# Antibody substitutions at the strand face of a Planctomycetota cupin

This site on a cupin from Planctomycetota posed a problem of mixed chemistry. Its strands placed aliphatic side chains among threonines and serines, and the adjoining loops added glutamates and other polar groups. An antibody Fv had to cover the nonpolar surface while compensating any polar atoms it took away from water. All structures and binding outcomes here were predicted by a model, not measured.

The target sequence, possibly one domain of the protein: MTISLVEFEPHATVEPHSHPHEQMGILLTGNLTFVIAGESHPVHAGGMWRIPGGVEHSAIAGSEAVQAIDIFHPVRADYQ

The starting Fv: VH: QITLKESGPTLVKPTQTLTLTCTFSGFSLSADHLFISWIRQPPGKALEWLASILHNKLIIYNPSLKSRLTVTKDTSKNQVVLTMTNMDPVDTATYYCARLDRSHFDYWGQGTLVTVSS VL: DIQMTQSPSSLSTSVGDRVTITCRASQDIDDDLAWYQQKPGKAPKLLIYDADTLQSGVASRFSGSGSGTDFTFTISSLQPEDVATYFCQQSIDFNFTFGQGTKLEIK

The predicted pose of the binder on its target:
């Protein structure tokens, strides 16, 4: 399991991608909108998400900087 | 000079599929914060956002209409295409193409009125 | 969806008057609010974004204020060319919604 603190600049985008790891997380500050399997999921501070492994997803940060905790299972060796 | 222009049919019958093209110039979709967006306005009613597309594969749809909408782009022609299925008379509106800069729509096309009628 | 409620729905006033229009969001949208002007038969024109930031090329008589749920749009001294419908738009969740508009006329 890999746990990361993630920071986004305002209006940053994450282009659509997938990875084998299950991804979960919690939003600490800011606003973030995920697109998961084509469905939009806005998340506010204190909100959480789960993205099954292999599912295409993307994200858009709102007008404020984002802090979030990302959790991957199994471990993401590329983050080491 | 930044321009956007909508083109397509002005009259469609109920159940038909609407296809509209936005042709834009004066800016590039290579920036990570500029979207081409579709917005409609029924006569006398509020604007309704339909979809936005970024230079890559990122497309976001209005969740209430997502099952009826498809947006594609042709970067070589500076064109974005909206397809809306199963048109109904309540879909009669002026359809706008607009540029979204992060969170606000700073440039708009002139709009095209689409009437859905038997 | 986040509901945007404008007031008044219409307003008739004189050249040179101060005009105030309000917009209320159904939930906290921070300062993620824009104001637009739309003249009959024309596309909307962006005036203000981020609640209080004037768009480039827009006259300084237009201003905005507010945060959270309550926002105000002001024309400091109404001009004849300002006859239009004005509406707000929220952008906090990338599911943009618009107010119904306020129609502004001159007596």
């Amino acid at each position: 399991m890999t746990i990361s603190l993630v920071e986004f600049e305002p209006h940053a985008t994450v282009e659509p991608h997938s990875h084998p790891h299950e991804q979960m997380g919690i939003l600490l500050t800011g606003n973030l909108t995920f697109v998961i399997a084509g469905e939009s999921h806005p998340v506010h501070a204190g909100g959480m998400w789960r993205i099954p492994g292999g599912v295409e997803h993307s994200a858009i940060a709102g007008s404020e900087a984002v802090q979030a905790i990302d959790i991957f299972h199994p471990v993401r060796a590329d983050y080491q | 000079q930044i321009t956007l222009k909508e083109s397509g049919p002005t009259l469609v019958k109920p159940t038909q599929t609407l296809t509209l093209t936005c042709t834009f110039s004066g800016f590039s979709l290579s920036a990570d914060h500029l979207f081409i967006s579709w917005i409609r306005q029924p006569p006398g009613k509020a604007l309704e956002w339909l979809a936005s597309i970024l230079h890559n594969k990122l497309i976001i749809y209005n969740p209430s209409l997502k099952s009826r909408l498809t947006v594609t782009k042709d970067t070589s022609k500076n064109q974005v295409v909206l397809t809306m299925t199963n048109m109904d008379p309540v879909d009669t509106a002026t359809y706008y193409c607009a540029r979204l800069d992060r969170s606000h729509f700073d440039y708009w096309g002139q709009g095209t009125l689409v009437t859905v009628s038997s | 969806d986040i509901q945007m409620t404008q007031s008044p729905s219409s307003l008739s006033t004189s050249v040179g008057d101060r005009v105030t229009i309000t917009c209320r969001a159904s939930q906290d949208i921070d300062d993620d609010l824009a104001w637009y002007q739309q003249k009959p038969g024309k596309a909307p024109k962006l005036l203000i974004y981020d609640a209080d930031t004037l768009q480039s090329g827009v006259a300084s008589r237009f201003s905005g204020s507010g945060s959270g749920t309550d926002f105000t749009f002001t024309i400091s001294s109404l001009q004849p060319e300002d006859v239009a419908t004005y509406f707000c738009q929220q952008s906090i969740d990338f599911n943009f919604t618009f107010g119904q508009g306020t129609k502004l006329e001159i007596k």

Numbering is sequential along each chain and follows no antibody convention. At the start, heavy-chain CDR-H2 lay across target T13, P16, V35 and I60, while CDR-H3 reached target H11. Light-chain CDR-L3 met target N31, T33, P42 and I60, and CDR-L1 faced target S63 and E64. Each round was made from, and compared with, the best design so far, called the template.

## Round 1: heavy-chain K57N

Heavy-chain K57, in CDR-H2, rested against target P16. Replacing it with asparagine produced a large predicted gain, and the variant became the template.

N57 only grazed the proline, but heavy-chain L58 now reached target S58, and heavy-chain K66 formed a salt bridge with target E39. Light-chain I92 lost its packing against target N31. The shorter, neutral side chain may have let its neighbours settle more favorably on the strands.

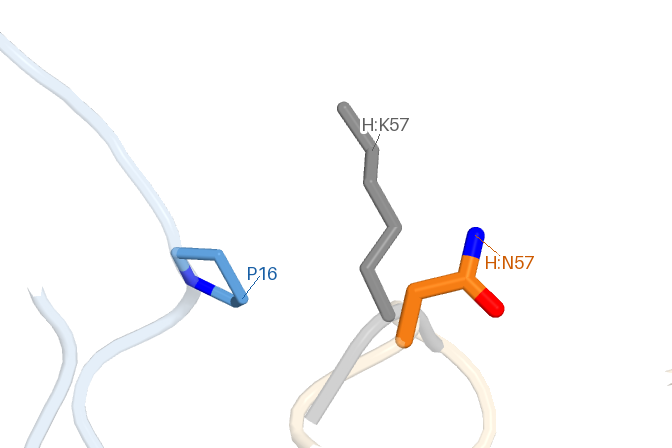
Heavy-chain K57N beside target P16, with the old side chain in gray, the new one in orange and the target in blue. In every panel, a dashed line is a polar contact in that particular model; a bond that most other predictions lack is treated as absent in the text.

## Round 2: heavy-chain I59D

Aspartate replaced heavy-chain I59, a CDR-H2 residue in marginal contact with target V35. The modelled interaction got weaker, and the template was kept.

D59 skimmed target V35 and G38. Backbone hydrogen bonds appeared elsewhere, but heavy-chain F35 left target I60, heavy-chain L58 left target T13, and the salt bridge to target E39 broke. The isoleucine probably helped shape the loop in a way that a small charged residue could not.

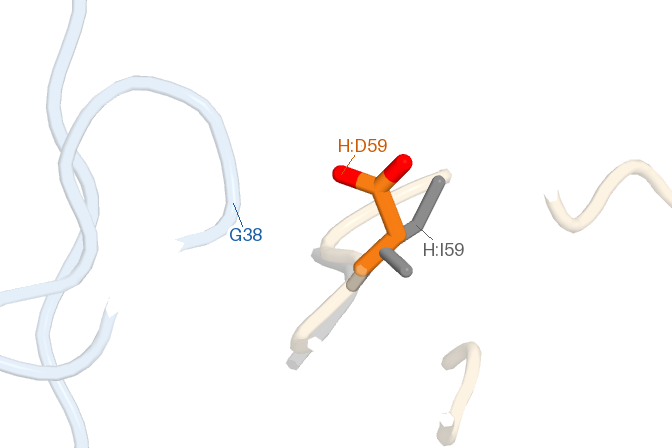
Heavy-chain I59D near target G38.

## Round 3: heavy-chain L58D/I59V

Heavy-chain L58, nestled among target T13, P16, S58 and I60, became aspartate, while its neighbour I59, at the edge of target V35, became valine. By the model, this variant was far less likely to bind, and it was dropped.

The Fv could not be placed with confidence, leaving no contacts to interpret. Burying a carboxylate against proline and isoleucine would plausibly be costly, although the two substitutions were not separated.

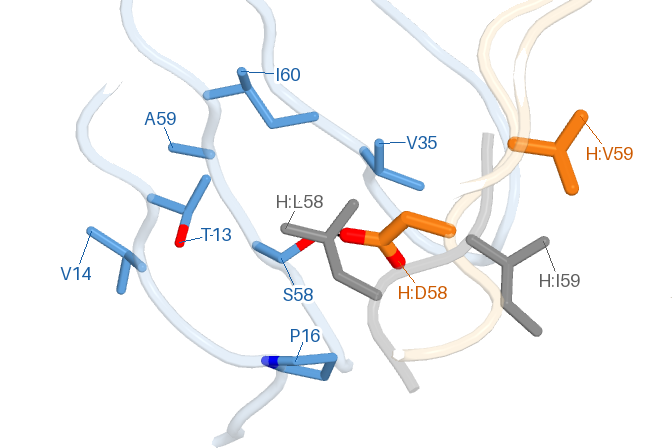
Heavy-chain L58D/I59V with target residues including T13, P16, V35, S58 and I60.

## Round 4: heavy-chain L58R/light-chain F94A

Arginine took the place of heavy-chain L58, and alanine that of light-chain F94 in CDR-L3. Both old residues leaned on target I60. The predicted loss was large, and the template stood.

No reliable binding geometry emerged. The pair may have stripped the hydrophobic cover from target I60 by introducing a charge and deleting a ring, but the share of each was unknown.

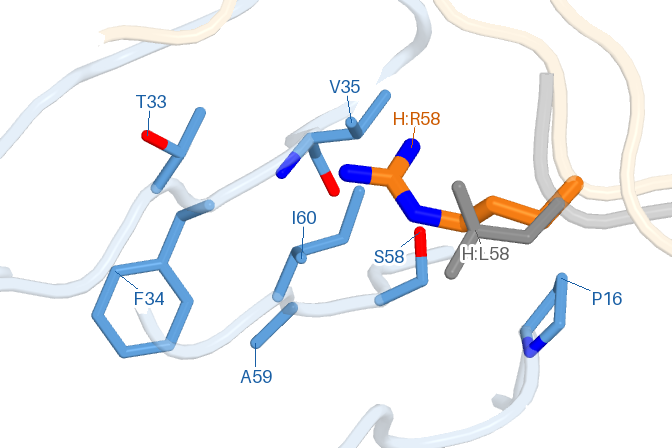
Heavy-chain L58R, with the variant laid onto the earlier design's pose, near target P16, T33, V35, S58 and I60.

## Round 5: heavy-chain I60L/R102Y

Heavy-chain I60 in CDR-H2 contacted target V35 and I60, and heavy-chain R102 in CDR-H3 lay against target H11. With leucine and tyrosine in their respective places, the modelled interaction became much weaker. Neither was retained.

Y102 still met the histidine, but L60 only brushed target V35 and S40. Heavy-chain L58 lost target P16, and light-chain D93 lost its backbone hydrogen bond to target T33. Altered branching, the missing positive charge, or both could have been responsible.

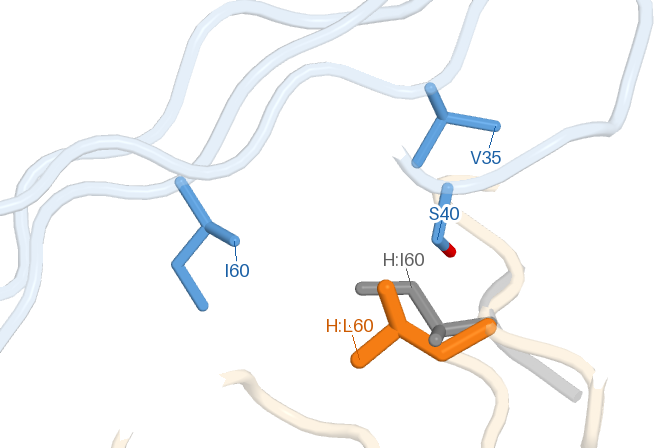
Heavy-chain I60L with target V35, S40 and I60.

## Round 6: heavy-chain L58V/light-chain F94V

Valine replaced both heavy-chain L58, which spanned target T13, P16, S58 and I60, and light-chain F94, which shared target I60. A large predicted loss left the template unchanged.

V94 touched target T33 and I60, but V58 held only I60, and the salt bridge to target E39 disappeared. A new hydrogen bond from heavy-chain N56 to target T13 evidently did not compensate. Both replacements were nonpolar, suggesting that reach and shape mattered at one or both positions.

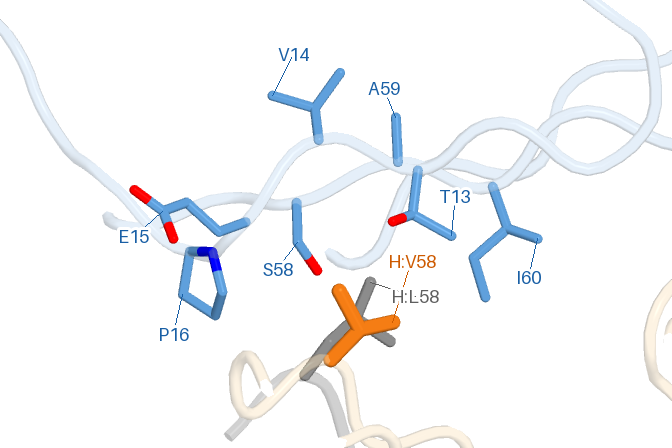
Heavy-chain L58V with target residues including T13, P16, S58 and I60.

## Round 7: heavy-chain I59W

Heavy-chain I59, which scarcely reached target V35, was exchanged for tryptophan. The model rated the variant much less likely to bind, so isoleucine stayed.

The complex was too uncertain for its contacts to be read. Together with the aspartate result, this suggested that the position served the antibody's own structure, where a bulky indole might distort CDR-H2.

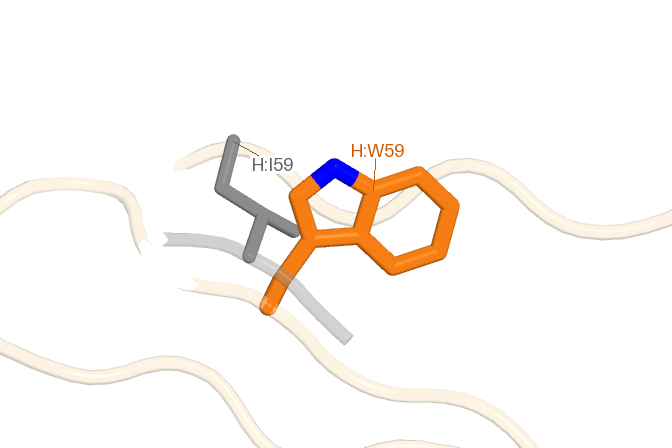
Heavy-chain I59W, with no target residue close enough to be drawn.

## Round 8: heavy-chain D32S

Heavy-chain D32 in CDR-H1, on the fringe of target H11 and T13, became serine. Predicted binding was essentially unchanged, and the template kept its aspartate.

S32 made the same glancing contacts. The negative charge apparently contributed little at this peripheral position.

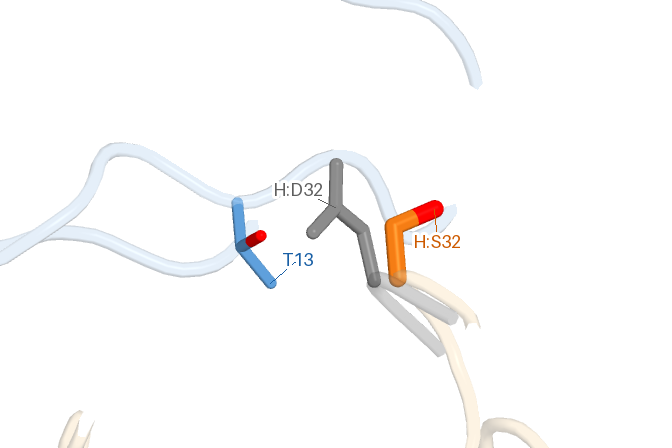
Heavy-chain D32S beside target T13.

## Round 9: heavy-chain L54N

Asparagine was substituted for heavy-chain L54, which sat against target T13 in CDR-H2. The modelled interaction got stronger, and L54N joined K57N in the template.

N54 itself hardly touched the threonine. Instead, heavy-chain D32 packed against it, and heavy-chain N56 gained a hydrogen bond to target E15. Removing the leucine may have allowed nearby polar groups to approach this polar stretch of the target.

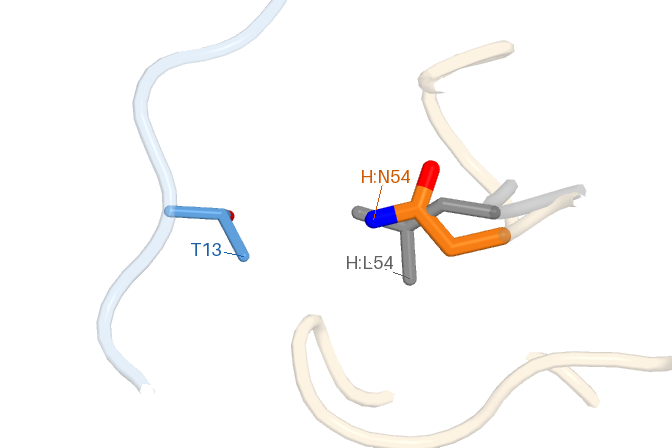
Heavy-chain L54N beside target T13.

## Round 10: heavy-chain R102Y

Heavy-chain R102, the partner of target H11, was changed to tyrosine, this time alone. The result was a large predicted loss, and arginine was retained.

Y102 preserved the histidine contact, while light-chain D93 lost a hydrogen bond to target H44. Arginine's charge or flexibility may have supplied something a ring could not. This substitution might therefore have sufficed for the loss in round 5, although the template differed.

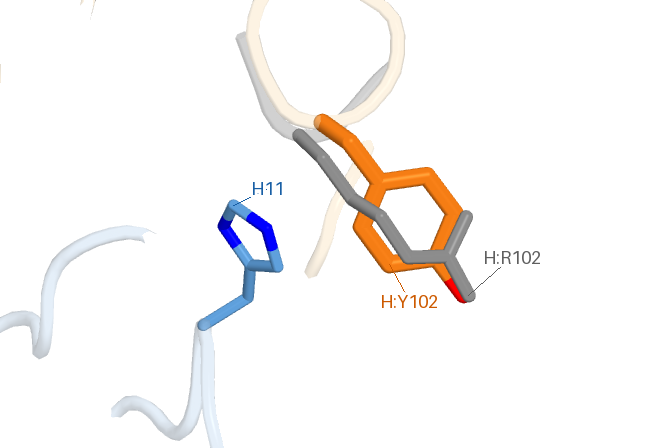
Heavy-chain R102Y beside target H11.

## Round 11: heavy-chain F35V

Heavy-chain F35 in CDR-H1, whose ring met target I60, was cut down to valine. Binding became far less likely by the model, and the variant was set aside.

The valine made no consistent contact with the target. Light-chain I92 gained a backbone hydrogen bond to target N31, but light-chain D93 no longer packed against target H44. The ring probably filled space that supported the surrounding loops, beyond any direct contribution.

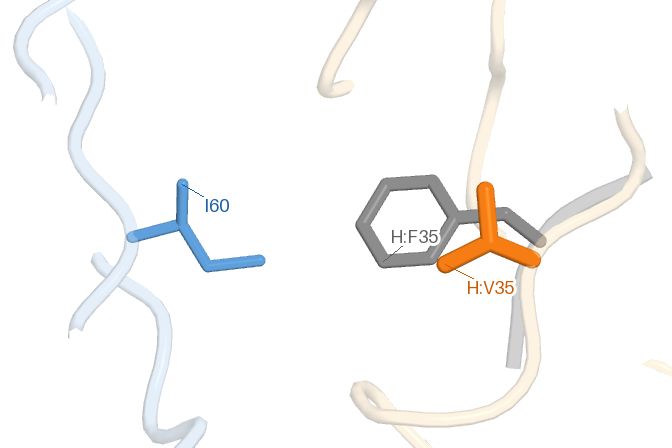
Heavy-chain F35V with target I60.

## Round 12: light-chain D32G/D93M

Light-chain D32 in CDR-L1 was hydrogen-bonded to target S63. Light-chain D93 in CDR-L3 lay against target P42 and H44, with a hydrogen bond to H44 and a backbone one to target T33. Changing them to glycine and methionine weakened the modelled interaction, and neither was carried forward.

G32 was left barely in reach of the serine, and M93 packed against target N31, P42 and H44 without the old hydrogen bonds. New bonds from light-chain Q27 to target H44 and light-chain I92 to target S63 seemingly fell short of replacing the original polar network.

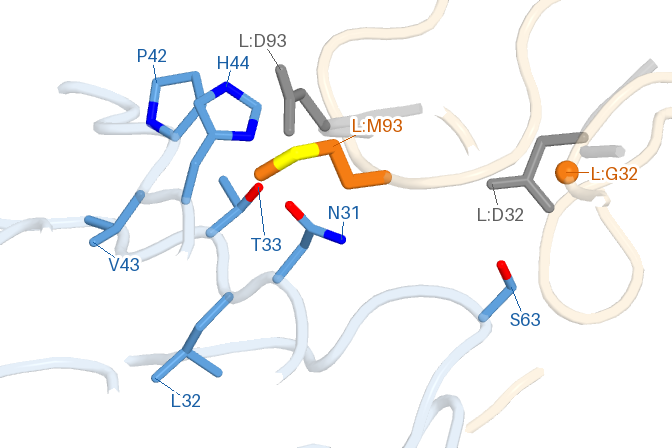
Light-chain D32G/D93M with target residues including N31, T33, P42, H44 and S63.

## Round 13: heavy-chain N54V/light-chain D30R

Heavy-chain N54, lightly touching target T13, became valine. Light-chain D30 in CDR-L1, close to the like charge of target E64, became arginine. The pair brought a large predicted loss and was discarded.

R30 did form a salt bridge with the glutamate. However, V54 had no stable target contact, and heavy-chain N56 switched its hydrogen bond from target E15 to T13. The valine may have undone the arrangement from round 9, or the arginine may have carried its own cost.

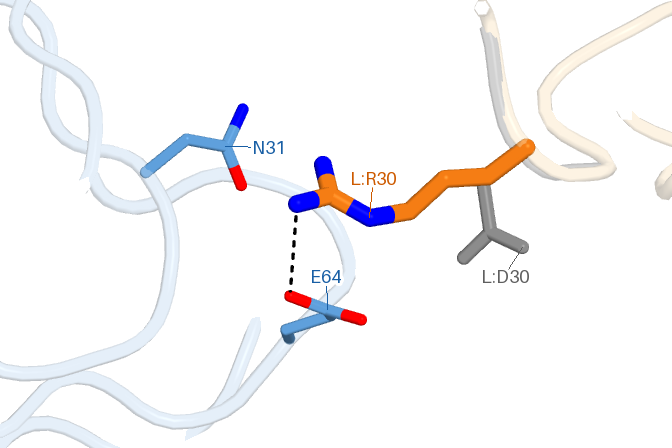
Light-chain D30R with target N31 and E64.

## Round 14: heavy-chain L58W

Tryptophan replaced heavy-chain L58, which in this template contacted target T13 and S58. The model found the variant much less likely to bind, and leucine remained.

No trustworthy placement of the Fv was obtained. The indole was probably too large for the space. This single substitution supported what the pairs containing aspartate, arginine and valine had only suggested: a preference for leucine's size and nonpolar character.

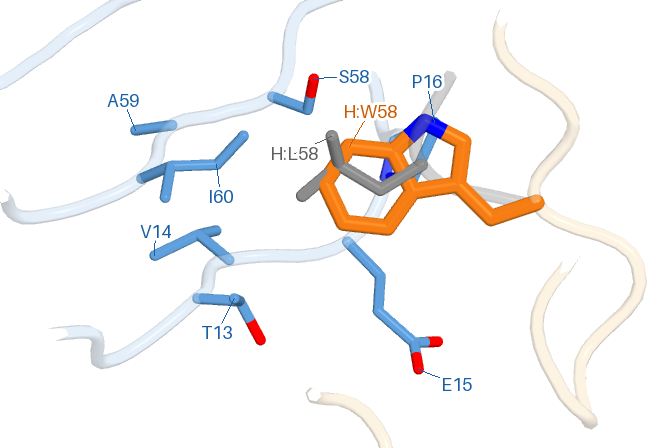
Heavy-chain L58W with target residues including T13, P16, S58 and I60.

## Round 15: heavy-chain R102L

Heavy-chain R102, still against target H11, was replaced with leucine. The modelled interaction weakened sharply, and the template held.

L102 also packed against the histidine. Elsewhere, heavy-chain Y61 gained contact with target G38 as heavy-chain K66 lost it, and heavy-chain F35 left target I60. Since leucine and tyrosine both kept the local contact, arginine's charge or length probably mattered, though no specific polar partner was evident.

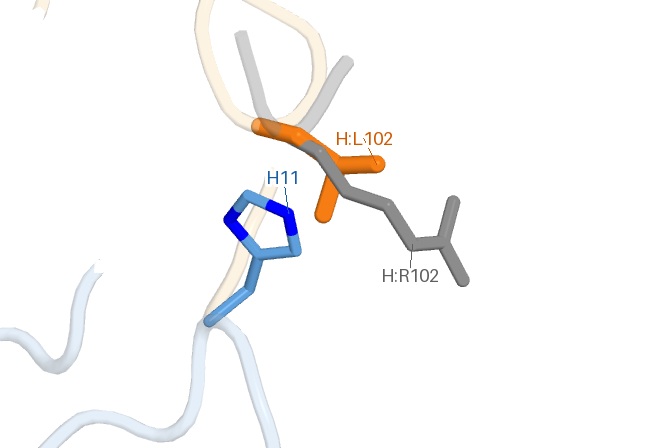
Heavy-chain R102L beside target H11.

## Round 16: heavy-chain I60V/light-chain D30N

Heavy-chain I60, resting on target V35, was shortened to valine, and light-chain D30, near target E64, became asparagine. This gave a predicted gain, and both entered the template.

V60 only skirted target V35, S40 and I60, while N30 stayed at the margin of target E64 without the like charge. Light-chain F94 gained target T33, and heavy-chain F35 lost target I60. Relief of repulsion was a plausible cause, as was a better fit with the smaller side chain, but neither substitution was tested alone.

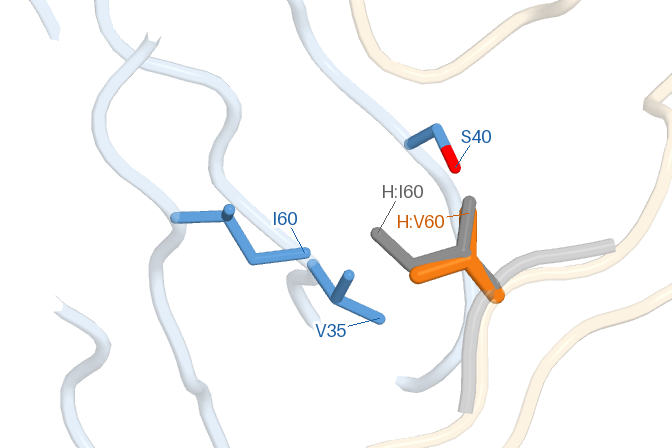
Heavy-chain I60V with target V35, S40 and I60.

## The combined design: heavy-chain L54N/K57N/I60V and light-chain D30N

The round 16 variant was the best overall. By the model it was far more likely to bind than the starting Fv, and its interface was predicted with confidence.

Its sequence: VH: QITLKESGPTLVKPTQTLTLTCTFSGFSLSADHLFISWIRQPPGKALEWLASINHNNLIVYNPSLKSRLTVTKDTSKNQVVLTMTNMDPVDTATYYCARLDRSHFDYWGQGTLVTVSS VL: DIQMTQSPSSLSTSVGDRVTITCRASQDINDDLAWYQQKPGKAPKLLIYDADTLQSGVASRFSGSGSGTDFTFTISSLQPEDVATYFCQQSIDFNFTFGQGTKLEIK

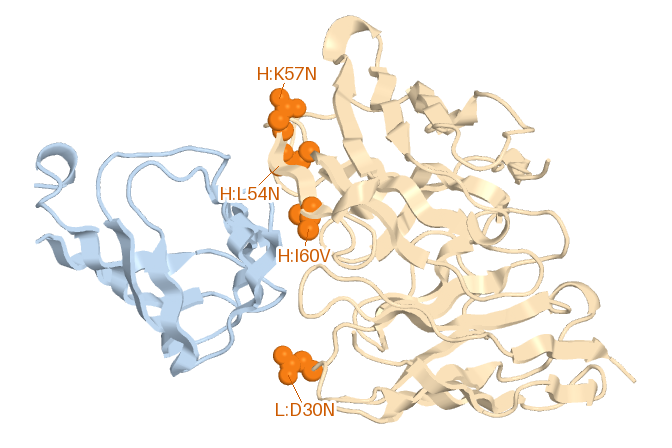
The whole final complex, with the target in pale blue, the binder in pale orange and side chains that differ from the start as orange spheres.

## What this target wanted from a binder

The predictions favored a closely fitted nonpolar centre around target I60. Heavy-chain L58 spanned target T13, P16, S58 and I60, and light-chain F94, only ever changed alongside it, covered target T33 and I60. Heavy-chain F35 and I59 were also preferred, perhaps as structural support, since neither packed against the target in the final complex.

Around that centre, the predictions favored polar side chains: heavy-chain R102 against target H11, heavy-chain N56 bonded to target E15, light-chain D32 to target S63, and light-chain D93 to target T33 and H44. Small, neutral asparagines suited heavy-chain positions 54 and 57. Valine at heavy-chain 60 and asparagine at light-chain 30 were favored as a pair.

The changes to avoid, by the model, were departures from leucine at heavy-chain 58, an acid or a bulky ring at heavy-chain 59, a small side chain at heavy-chain 35, hydrophobic replacements for heavy-chain R102, and the joint removal of light-chain D32 and D93. An added salt bridge or hydrogen bond did not guarantee a predicted gain, so each substitution had to be judged by its effect on the whole interface.